User: Two sequences to begin with. The target is a winged helix-turn-helix domain-containing protein from Gilvibacter, possibly one domain of it: MSLEIKSRIWIEKDGQTLLGHGRVQLLAAIEATGSLSAAAKSISLSYKKAWRLLDEMNTTAATPLVVTSVGGKDGGGAQLTEAGTQIVASFNHIRSECDKLLDQLSKQLPPA
The binder is a 112-residue nanobody, and this is the starting template: EVQLVESGGGLVQAGGSLRLSCVASGIRLRSYNIAWYRQPPGNERDWVATIKDDIINYADSVKGRFTVSRDNAKNTLYLQMNSLEPEDTATYYCWDIDRTIWGQGTLVTVSS

Here is the predicted structure of the unmutated complex.
Amino acid sequence: MSLEIKSRIWIEKDGQTLLGHGRVQLLAAIEATGSLSAAAKSISLSYKKAWRLLDEMNTTAATPLVVTSVGGKDGGGAQLTEAGTQIVASFNHIRSECDKLLDQLSKQLPPA
Amino acid sequence: EVQLVESGGGLVQAGGSLRLSCVASGIRLRSYNIAWYRQPPGNERDWVATIKDDIINYADSVKGRFTVSRDNAKNTLYLQMNSLEPEDTATYYCWDIDRTIWGQGTLVTVSS
């Protein structure tokens, strides 16, 4: 049995959460589905919470990460902006690098 | 490295059934945050079903016909598809929500 180091990473701007695990999942799901409603369902998130997270991210970010498009009252489209696409890619890259380092450090843990 | 491999696709007549498999390697599926997507020929990807934190959700178009299940011993997630319709014709993908990693896909063709 080997020991494994686990971590959680999030990004703050001016003391406010900008991105974390759940928010990046929502952004990736919006990219995959093109709809906030479908994205929320695909990651088992209520529509109300998905809307709140989207609004919080867009308010906190320097430029909007998601734009909505007209398509209908109930399900209108949603797309990542270029800033949204870039921050998702950056977050995933950072997490991957952290995971690699933590895997290396896990091998250095004494037997417990 | 983490990989997802889908299998079980094929040609089936309308009204038939098919079971798809998503096998994970490089991780244990204890977290089970996996979504099934499908891409009909010439169209965008559509969300099908998600298992997250042992909660399963389905798109309205497949609810009651498709079932997600898992086998922890085989590190495998299943999508049982019943009462298949020509509109279900698509390449089916599994997607690791946490790592945003796609499998290679498996083609399902439903003939009338």
Where on the target does it sit?

Advisor: On a mostly helical face. The target's helices supply His21, Gln25, Ala28, Ala32, Lys41, Ser42, Asn92, Arg95 and Asp99, among others, and loops add Glu4, Lys6 and Ser44. On the binder, framework residues Tyr37, Trp47 and Trp102 pack around target Ala32, Lys41 and Ser42. In CDR2, Thr50 hydrogen-bonds to the backbone of Ser42, Lys52 bonds to Gln25 and to the backbone of Ile43, and Asn57 bonds to Ser44. In CDR3, Trp95 packs on Ala28 and Ala29, Ile97 on Gln25 and Ile43, Asp98 hydrogen-bonds to His21 and Gln25, and Thr100 bonds to Asn92. Numbering is sequential along each chain, not an antibody scheme. Structures and outcomes alike are a prediction model's view of the interface, not laboratory results.

User: Trial 1 makes two changes, Thr50Ile in CDR2 and Asp98Tyr in CDR3. How does the pair do?

Advisor: Predicted affinity falls, so the template stays as it was. Thr50 gives up a hydrogen bond to the backbone of target Ser42, and Asp98 gives up its bonds to His21 and Gln25. The model does not settle on a position for either new side chain, so the new contacts are unknown. A likely reason is that two polar partners are lost at once, but the trial can't say which loss matters more.

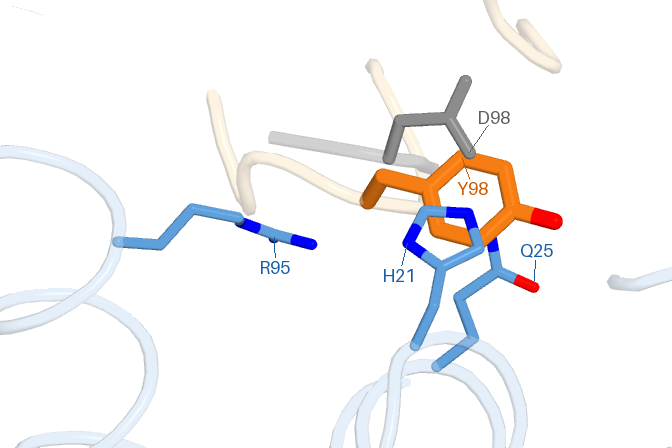
Asp98Tyr laid onto the earlier design's pose, with the old side chain in gray, the new one in orange, and target residues His21, Gln25 and Arg95 in blue. Only one of the repeated predictions is pictured each time, with dashes for its possible hydrogen bonds; the description keeps to bonds found in a majority of the models.

User: Trial 2 stays within CDR2: Thr50Val and Ile55Pro. What changes?

Advisor: The double variant is inferior by the score, and the template is kept. Valine is close to threonine in size but has no hydroxyl, so it cannot make the side-chain hydrogen bond to Ser42's backbone. That may explain the drop. Ile55 had no steady target contact to lose, though proline could still affect the loop. Neither new residue is placed with confidence, and the two effects can't be separated.

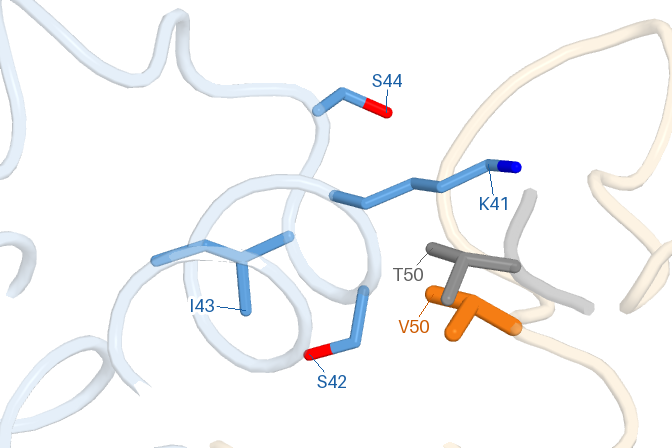
Thr50Val beside target residues Lys41, Ser42, Ile43 and Ser44.

User: Trial 3 is a single CDR1 change, Tyr32His. Does it matter?

Advisor: It is predicted to be neutral, and the template does not change. Neither Tyr32 nor His32 holds a steady contact with the target. Elsewhere the modelled contacts shift: Arg99 of the binder gains a salt bridge with target Asp99, while Asn57 loses its hydrogen bond to Ser44. The near-tie fits a position that does little at the interface.

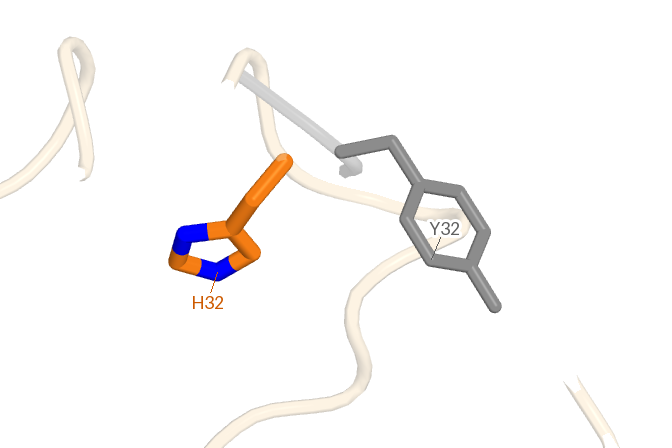
Tyr32His in CDR1, with no target residue close enough to be drawn.

User: Trial 4 also changes CDR1, next door: Asn33Thr. What does threonine do there?

Advisor: It is predicted to boost binding, and Thr33 is carried forward. Asn33 had no steady target contact, whereas Thr33 hydrogen-bonds to target Gln25. Arg99 also pairs with Asp99 here. Some contacts go the other way: Lys52 loses its bond to the backbone of Ile43, and Trp95 no longer packs on Ala29. The new polar contact with Gln25 is the simplest explanation for the gain, though not a proven one.

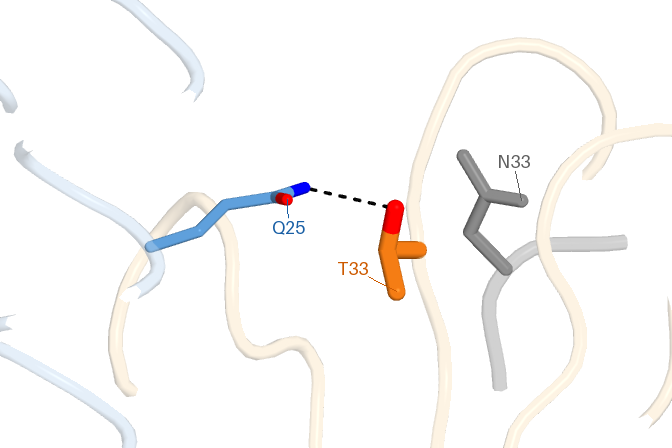
Asn33Thr beside target residue Gln25.

User: Trial 5 makes three changes to the new template: Tyr32Phe, Thr50Leu and Asp98Ser. What is the result?

Advisor: Predicted affinity falls by a large margin, and the triple variant is dropped. In this template Tyr32 hydrogen-bonds to target Asp99, Thr50 to the backbone of Ser42, and Asp98 to Gln25. Phenylalanine and leucine cannot form side-chain hydrogen bonds, and serine lacks aspartate's charge. Losing several polar contacts together is a plausible cause, but none of the new side chains is confidently placed and no single change can be blamed.

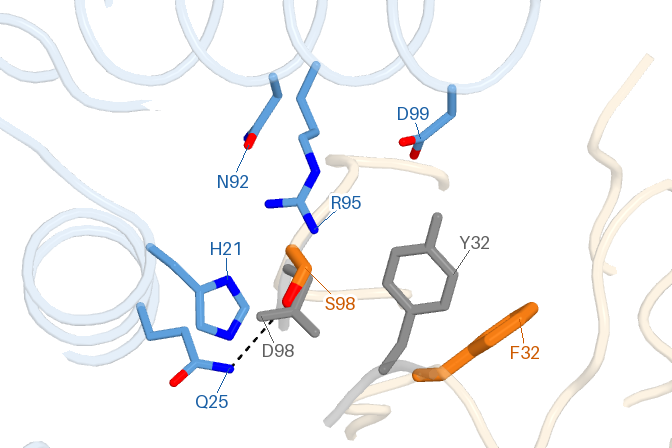
Asp98Ser and Tyr32Phe, with target residues His21, Gln25, Asn92, Arg95 and Asp99.

User: Trial 6 is Ile56Thr, alone, in CDR2. Is that position important?

Advisor: Apparently not by itself: the change is predicted to be neutral, and the template stays. Neither isoleucine nor threonine makes a steady contact at 56. Nearby Asn57 swaps its hydrogen bond to Ser44 for one to the backbone of Lys41, which seems to leave the balance about even.

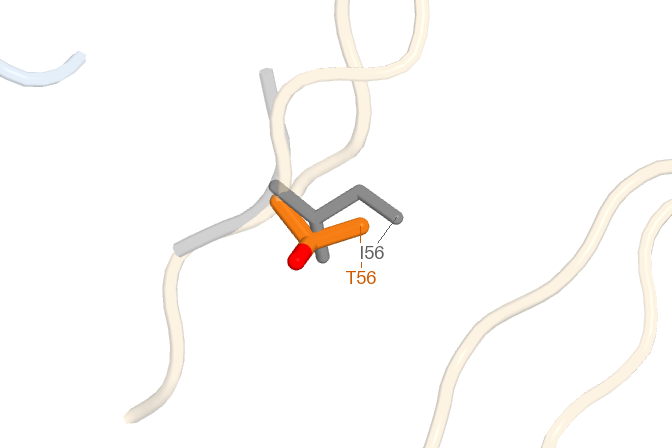
Ile56Thr in CDR2, with no target residue close enough to be drawn.

User: Trial 7 pairs Thr50Val with Asp98Glu. Glutamate keeps the negative charge, so how does it fare?

Advisor: The pair is predicted to be strongly deleterious and is not kept. Asp98 packs on target His21 and hydrogen-bonds to Gln25. Glutamate has the same charge but is longer, so it may not fit the same space. Val50 again lacks the hydroxyl that serves Ser42. Both new side chains are uncertain in the model, so how the damage divides between them is open.

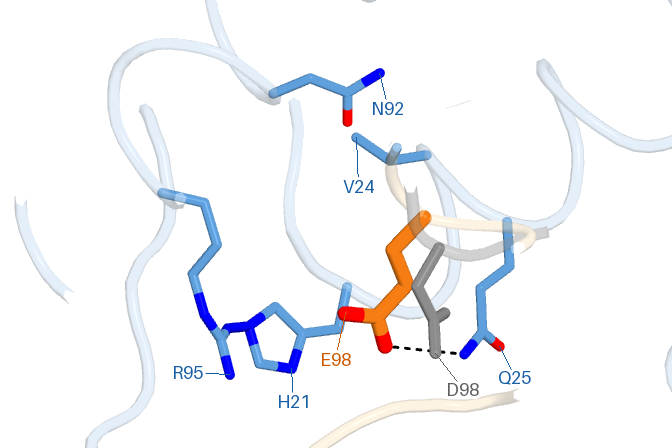
Asp98Glu with target residues His21, Val24, Gln25, Asn92 and Arg95.

User: Trial 8 is Thr100Met, near the end of CDR3. What does it trade?

Advisor: It trades a hydrogen bond for nonpolar packing, and the result is superior by the score, so Met100 joins the template. Thr100 hydrogen-bonded to target Asn92, while Met100 packs on Ala28 and Val88. A longer, greasy side chain probably suits these nonpolar neighbors better than a small polar one.

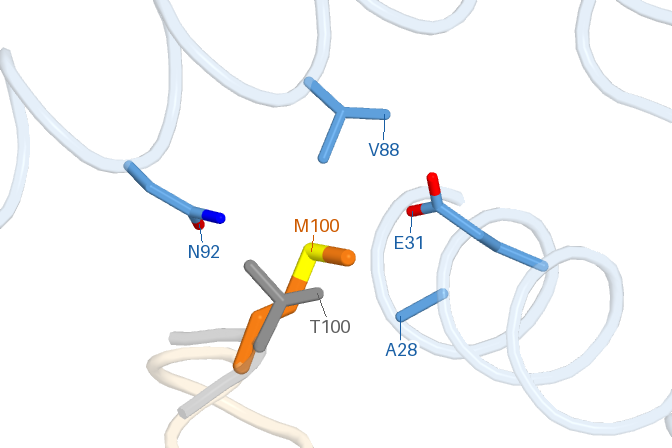
Thr100Met with target residues Ala28, Glu31, Val88 and Asn92.

User: Trial 9 tries methionine elsewhere, as Lys52Met in CDR2. Does it work there too?

Advisor: No, this one is predicted to diminish binding, and Lys52 stays. Lysine's hydrogen bond to Gln25 gives way to methionine packing on Gln25 and Ile43. Arg28 and Arg30 gain salt bridges, the latter with target Glu4, but Arg99 loses its pairing with Asp99. Packing seems not to make up for the lost polar contacts.

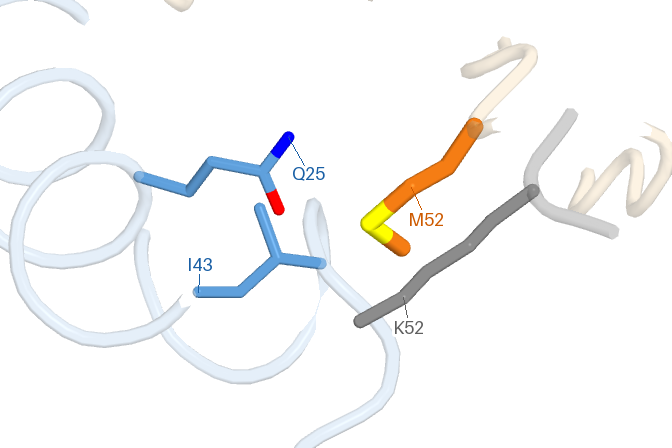
Lys52Met beside target residues Gln25 and Ile43.

User: Trial 10 brings back Tyr32His, now with Ile55Gly. Does the combination differ from the histidine alone?

Advisor: It does: predicted affinity rises, and both His32 and Gly55 are carried forward. The contacts don't explain why. Tyr32 had only a marginal touch on target Asp99, His32 has no steady contact, and position 55 has none before or after. Asn57 even loses its bond to Ser44. Tyr32His alone was neutral on an earlier template, which hints at a role for Gly55 or for the pairing, but Ile55Gly was never tried alone.

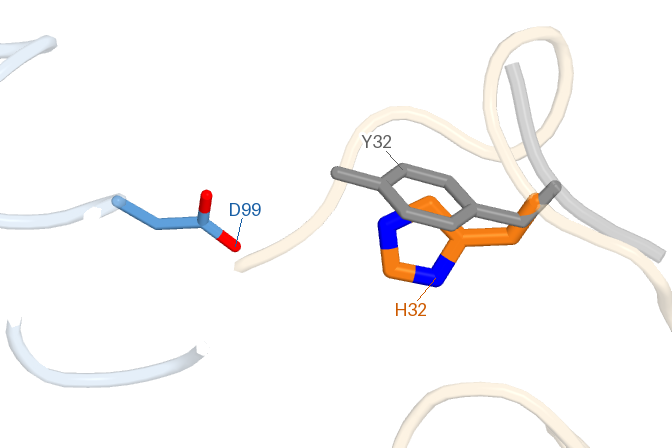
Tyr32His beside target residue Asp99.

User: Trial 11 makes three changes: Ser31Asp in CDR1, with Asp53Gly and Ile56Thr in CDR2. What do they add up to?

Advisor: Very little; the set ranks level with the template, which is retained. Ser31 only grazes target Lys6, and Asp31 forms no steady contact in this model. Positions 53 and 56 touch nothing steadily in either version. A tie fits that picture, although small opposing effects could be hidden in it.

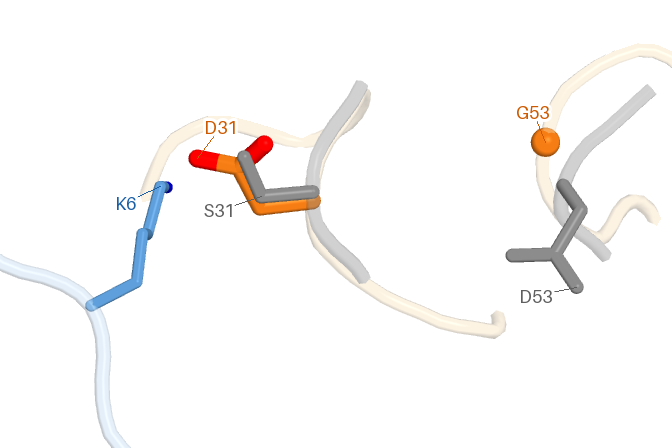
Ser31Asp and Asp53Gly, with target residue Lys6.

User: Trial 12 keeps Ser31Asp and Ile56Thr, leaves Asp53 alone, and adds Trp95Tyr in CDR3. What now?

Advisor: The trio is predicted to be beneficial, and all three changes enter the template. Asp31 now forms a salt bridge with target Lys6. Tyr95 still packs on Ala28 and Ala32, as Trp95 did, and adds a hydrogen bond to the backbone of Ala28. An aromatic ring that also carries a polar group seems to suit this spot. Since the other two changes were part of a tie in trial 11, Trp95Tyr is the likelier source of the gain, but it was not tested alone.

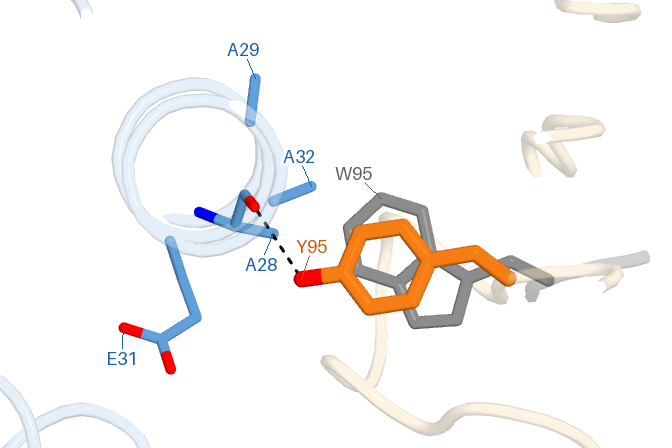
Trp95Tyr with target residues Ala28, Ala29, Glu31 and Ala32.

User: Trial 13 tests Asp98 by itself, as Asp98Gly. What does that show?

Advisor: It shows a large predicted loss from this one change, and the template keeps Asp98. The side chain's hydrogen bond to Gln25 disappears. Gly98 makes a backbone hydrogen bond to Asn92, but Arg99 loses its own backbone bond to Asn92 and its bond to Ser96. Glycine has no side chain to replace aspartate's polar contact, which probably accounts for much of the fall.

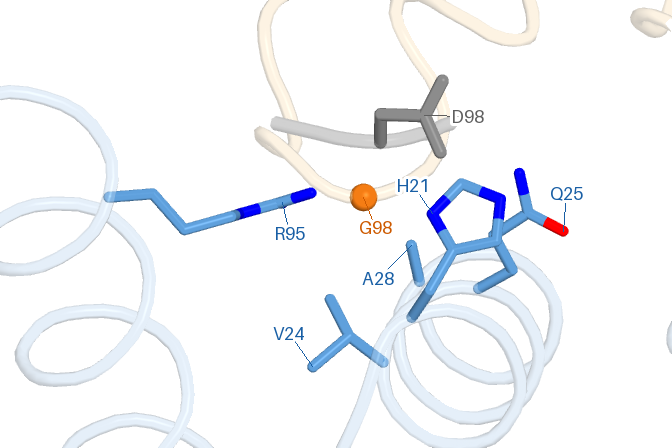
Asp98Gly with target residues His21, Val24, Gln25, Ala28 and Arg95.

User: Trial 14 returns to CDR2 with Lys52Thr. Can a smaller polar residue stand in for lysine?

Advisor: Not by this prediction: the variant is inferior by the score, and lysine stays. Lys52 hydrogen-bonds to the backbone of Ile43, while Thr52 reaches nothing steadily. Threonine is polar but much shorter, which may be the problem. Arg99 also loses its bond to Ser96.

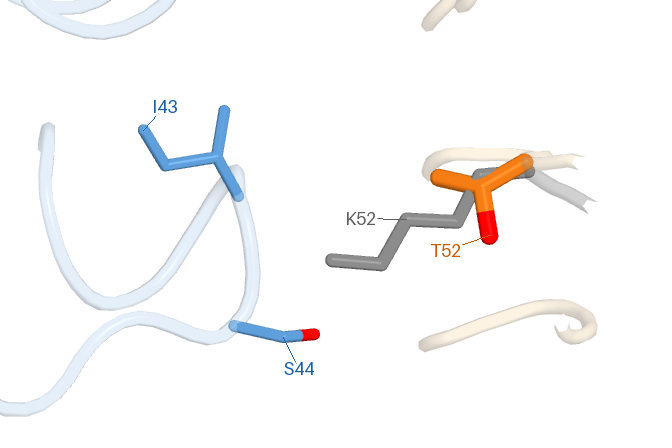
Lys52Thr beside target residues Ile43 and Ser44.

User: Trial 15 combines Arg28Ser and His32Ser in CDR1 with Tyr95Trp in CDR3. What happens?

Advisor: Predicted affinity falls, and the template is unchanged. Arg28 had a salt bridge with target Glu4, despite sitting near the like-charged Lys6, and Ser28 has no steady contact. Trp95 packs on Ala28, Ala29 and Ala32 but lacks Tyr95's hydrogen bond to the backbone of Ala28. Position 32 touches nothing either way. Losing the charge pair and the tyrosine's bond may both contribute, in unknown shares.

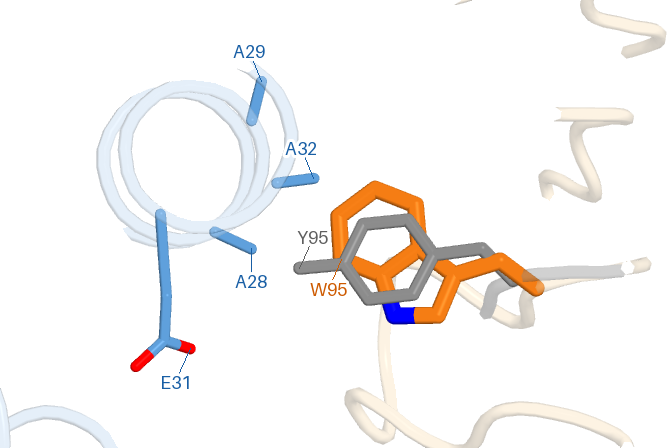
Tyr95Trp with target residues Ala28, Ala29, Glu31 and Ala32.

User: Trial 16 makes two changes, Asp31Lys and Tyr95His. How do they fare?

Advisor: Badly: the pair is predicted to be strongly deleterious and is set aside. Asp31's salt bridge with target Lys6 is replaced by Lys31 pairing with Glu4 while crowding Lys6 with like charge. His95 makes only slight contact with Ala32, losing both the packing on Ala28 and the hydrogen bond to its backbone. Either loss could matter, and the trial does not separate them.

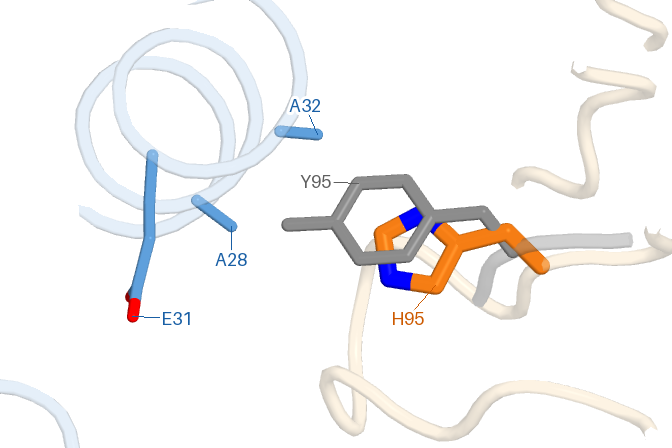
Tyr95His with target residues Ala28, Glu31 and Ala32.

User: That is the last trial. Which design leads?

Advisor: The template set in trial 12, predicted to be far superior to the start. It carries Ser31Asp, Tyr32His, Asn33Thr, Ile55Gly, Ile56Thr, Trp95Tyr and Thr100Met. Whether it really binds is unknown. Its sequence: EVQLVESGGGLVQAGGSLRLSCVASGIRLRDHTIAWYRQPPGNERDWVATIKDDGTNYADSVKGRFTVSRDNAKNTLYLQMNSLEPEDTATYYCYDIDRMIWGQGTLVTVSS

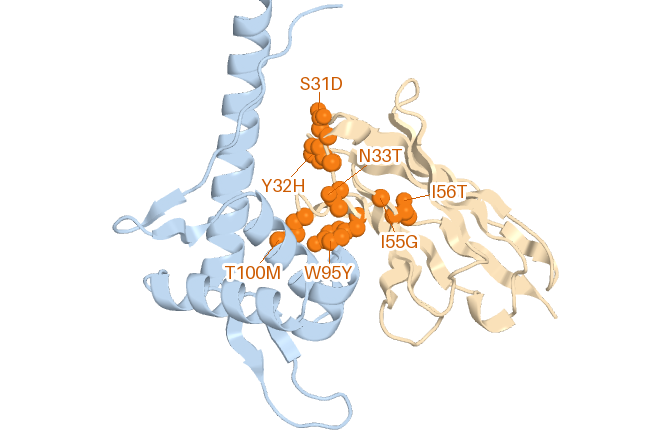
The whole final complex, target in pale blue and binder in pale orange, with the side chains that differ from the start as orange spheres.

User: What, then, does this target want from a binder?

Advisor: The predictions favor a polar rim around a small nonpolar center. At 98, keep aspartate: glycine alone costs a lot, and tyrosine, serine and glutamate all appear in losing combinations. At 52, keep lysine, since both methionine and threonine score lower. At 50, threonine's bond to the Ser42 backbone looks worth keeping; isoleucine, valine and leucine each sit in variants that lose, though never alone.

At 100, a long nonpolar side chain such as methionine suits Ala28 and Val88. At 95, tyrosine appears best, combining ring packing with a hydrogen bond; tryptophan and histidine come out behind, always alongside other changes. At 33, threonine is favored for its contact with Gln25.

In CDR1, match charges: a negative residue at 31 can face Lys6, and a positive one at 28 can face Glu4, though neither effect is isolated. Positions 32 and 56 tolerate change when altered alone, and glycine at 55 may help for reasons the contacts don't show. Above all, avoid replacing a side chain that holds a polar contact with one that cannot, unless, as at 100, the surroundings are nonpolar enough to repay it.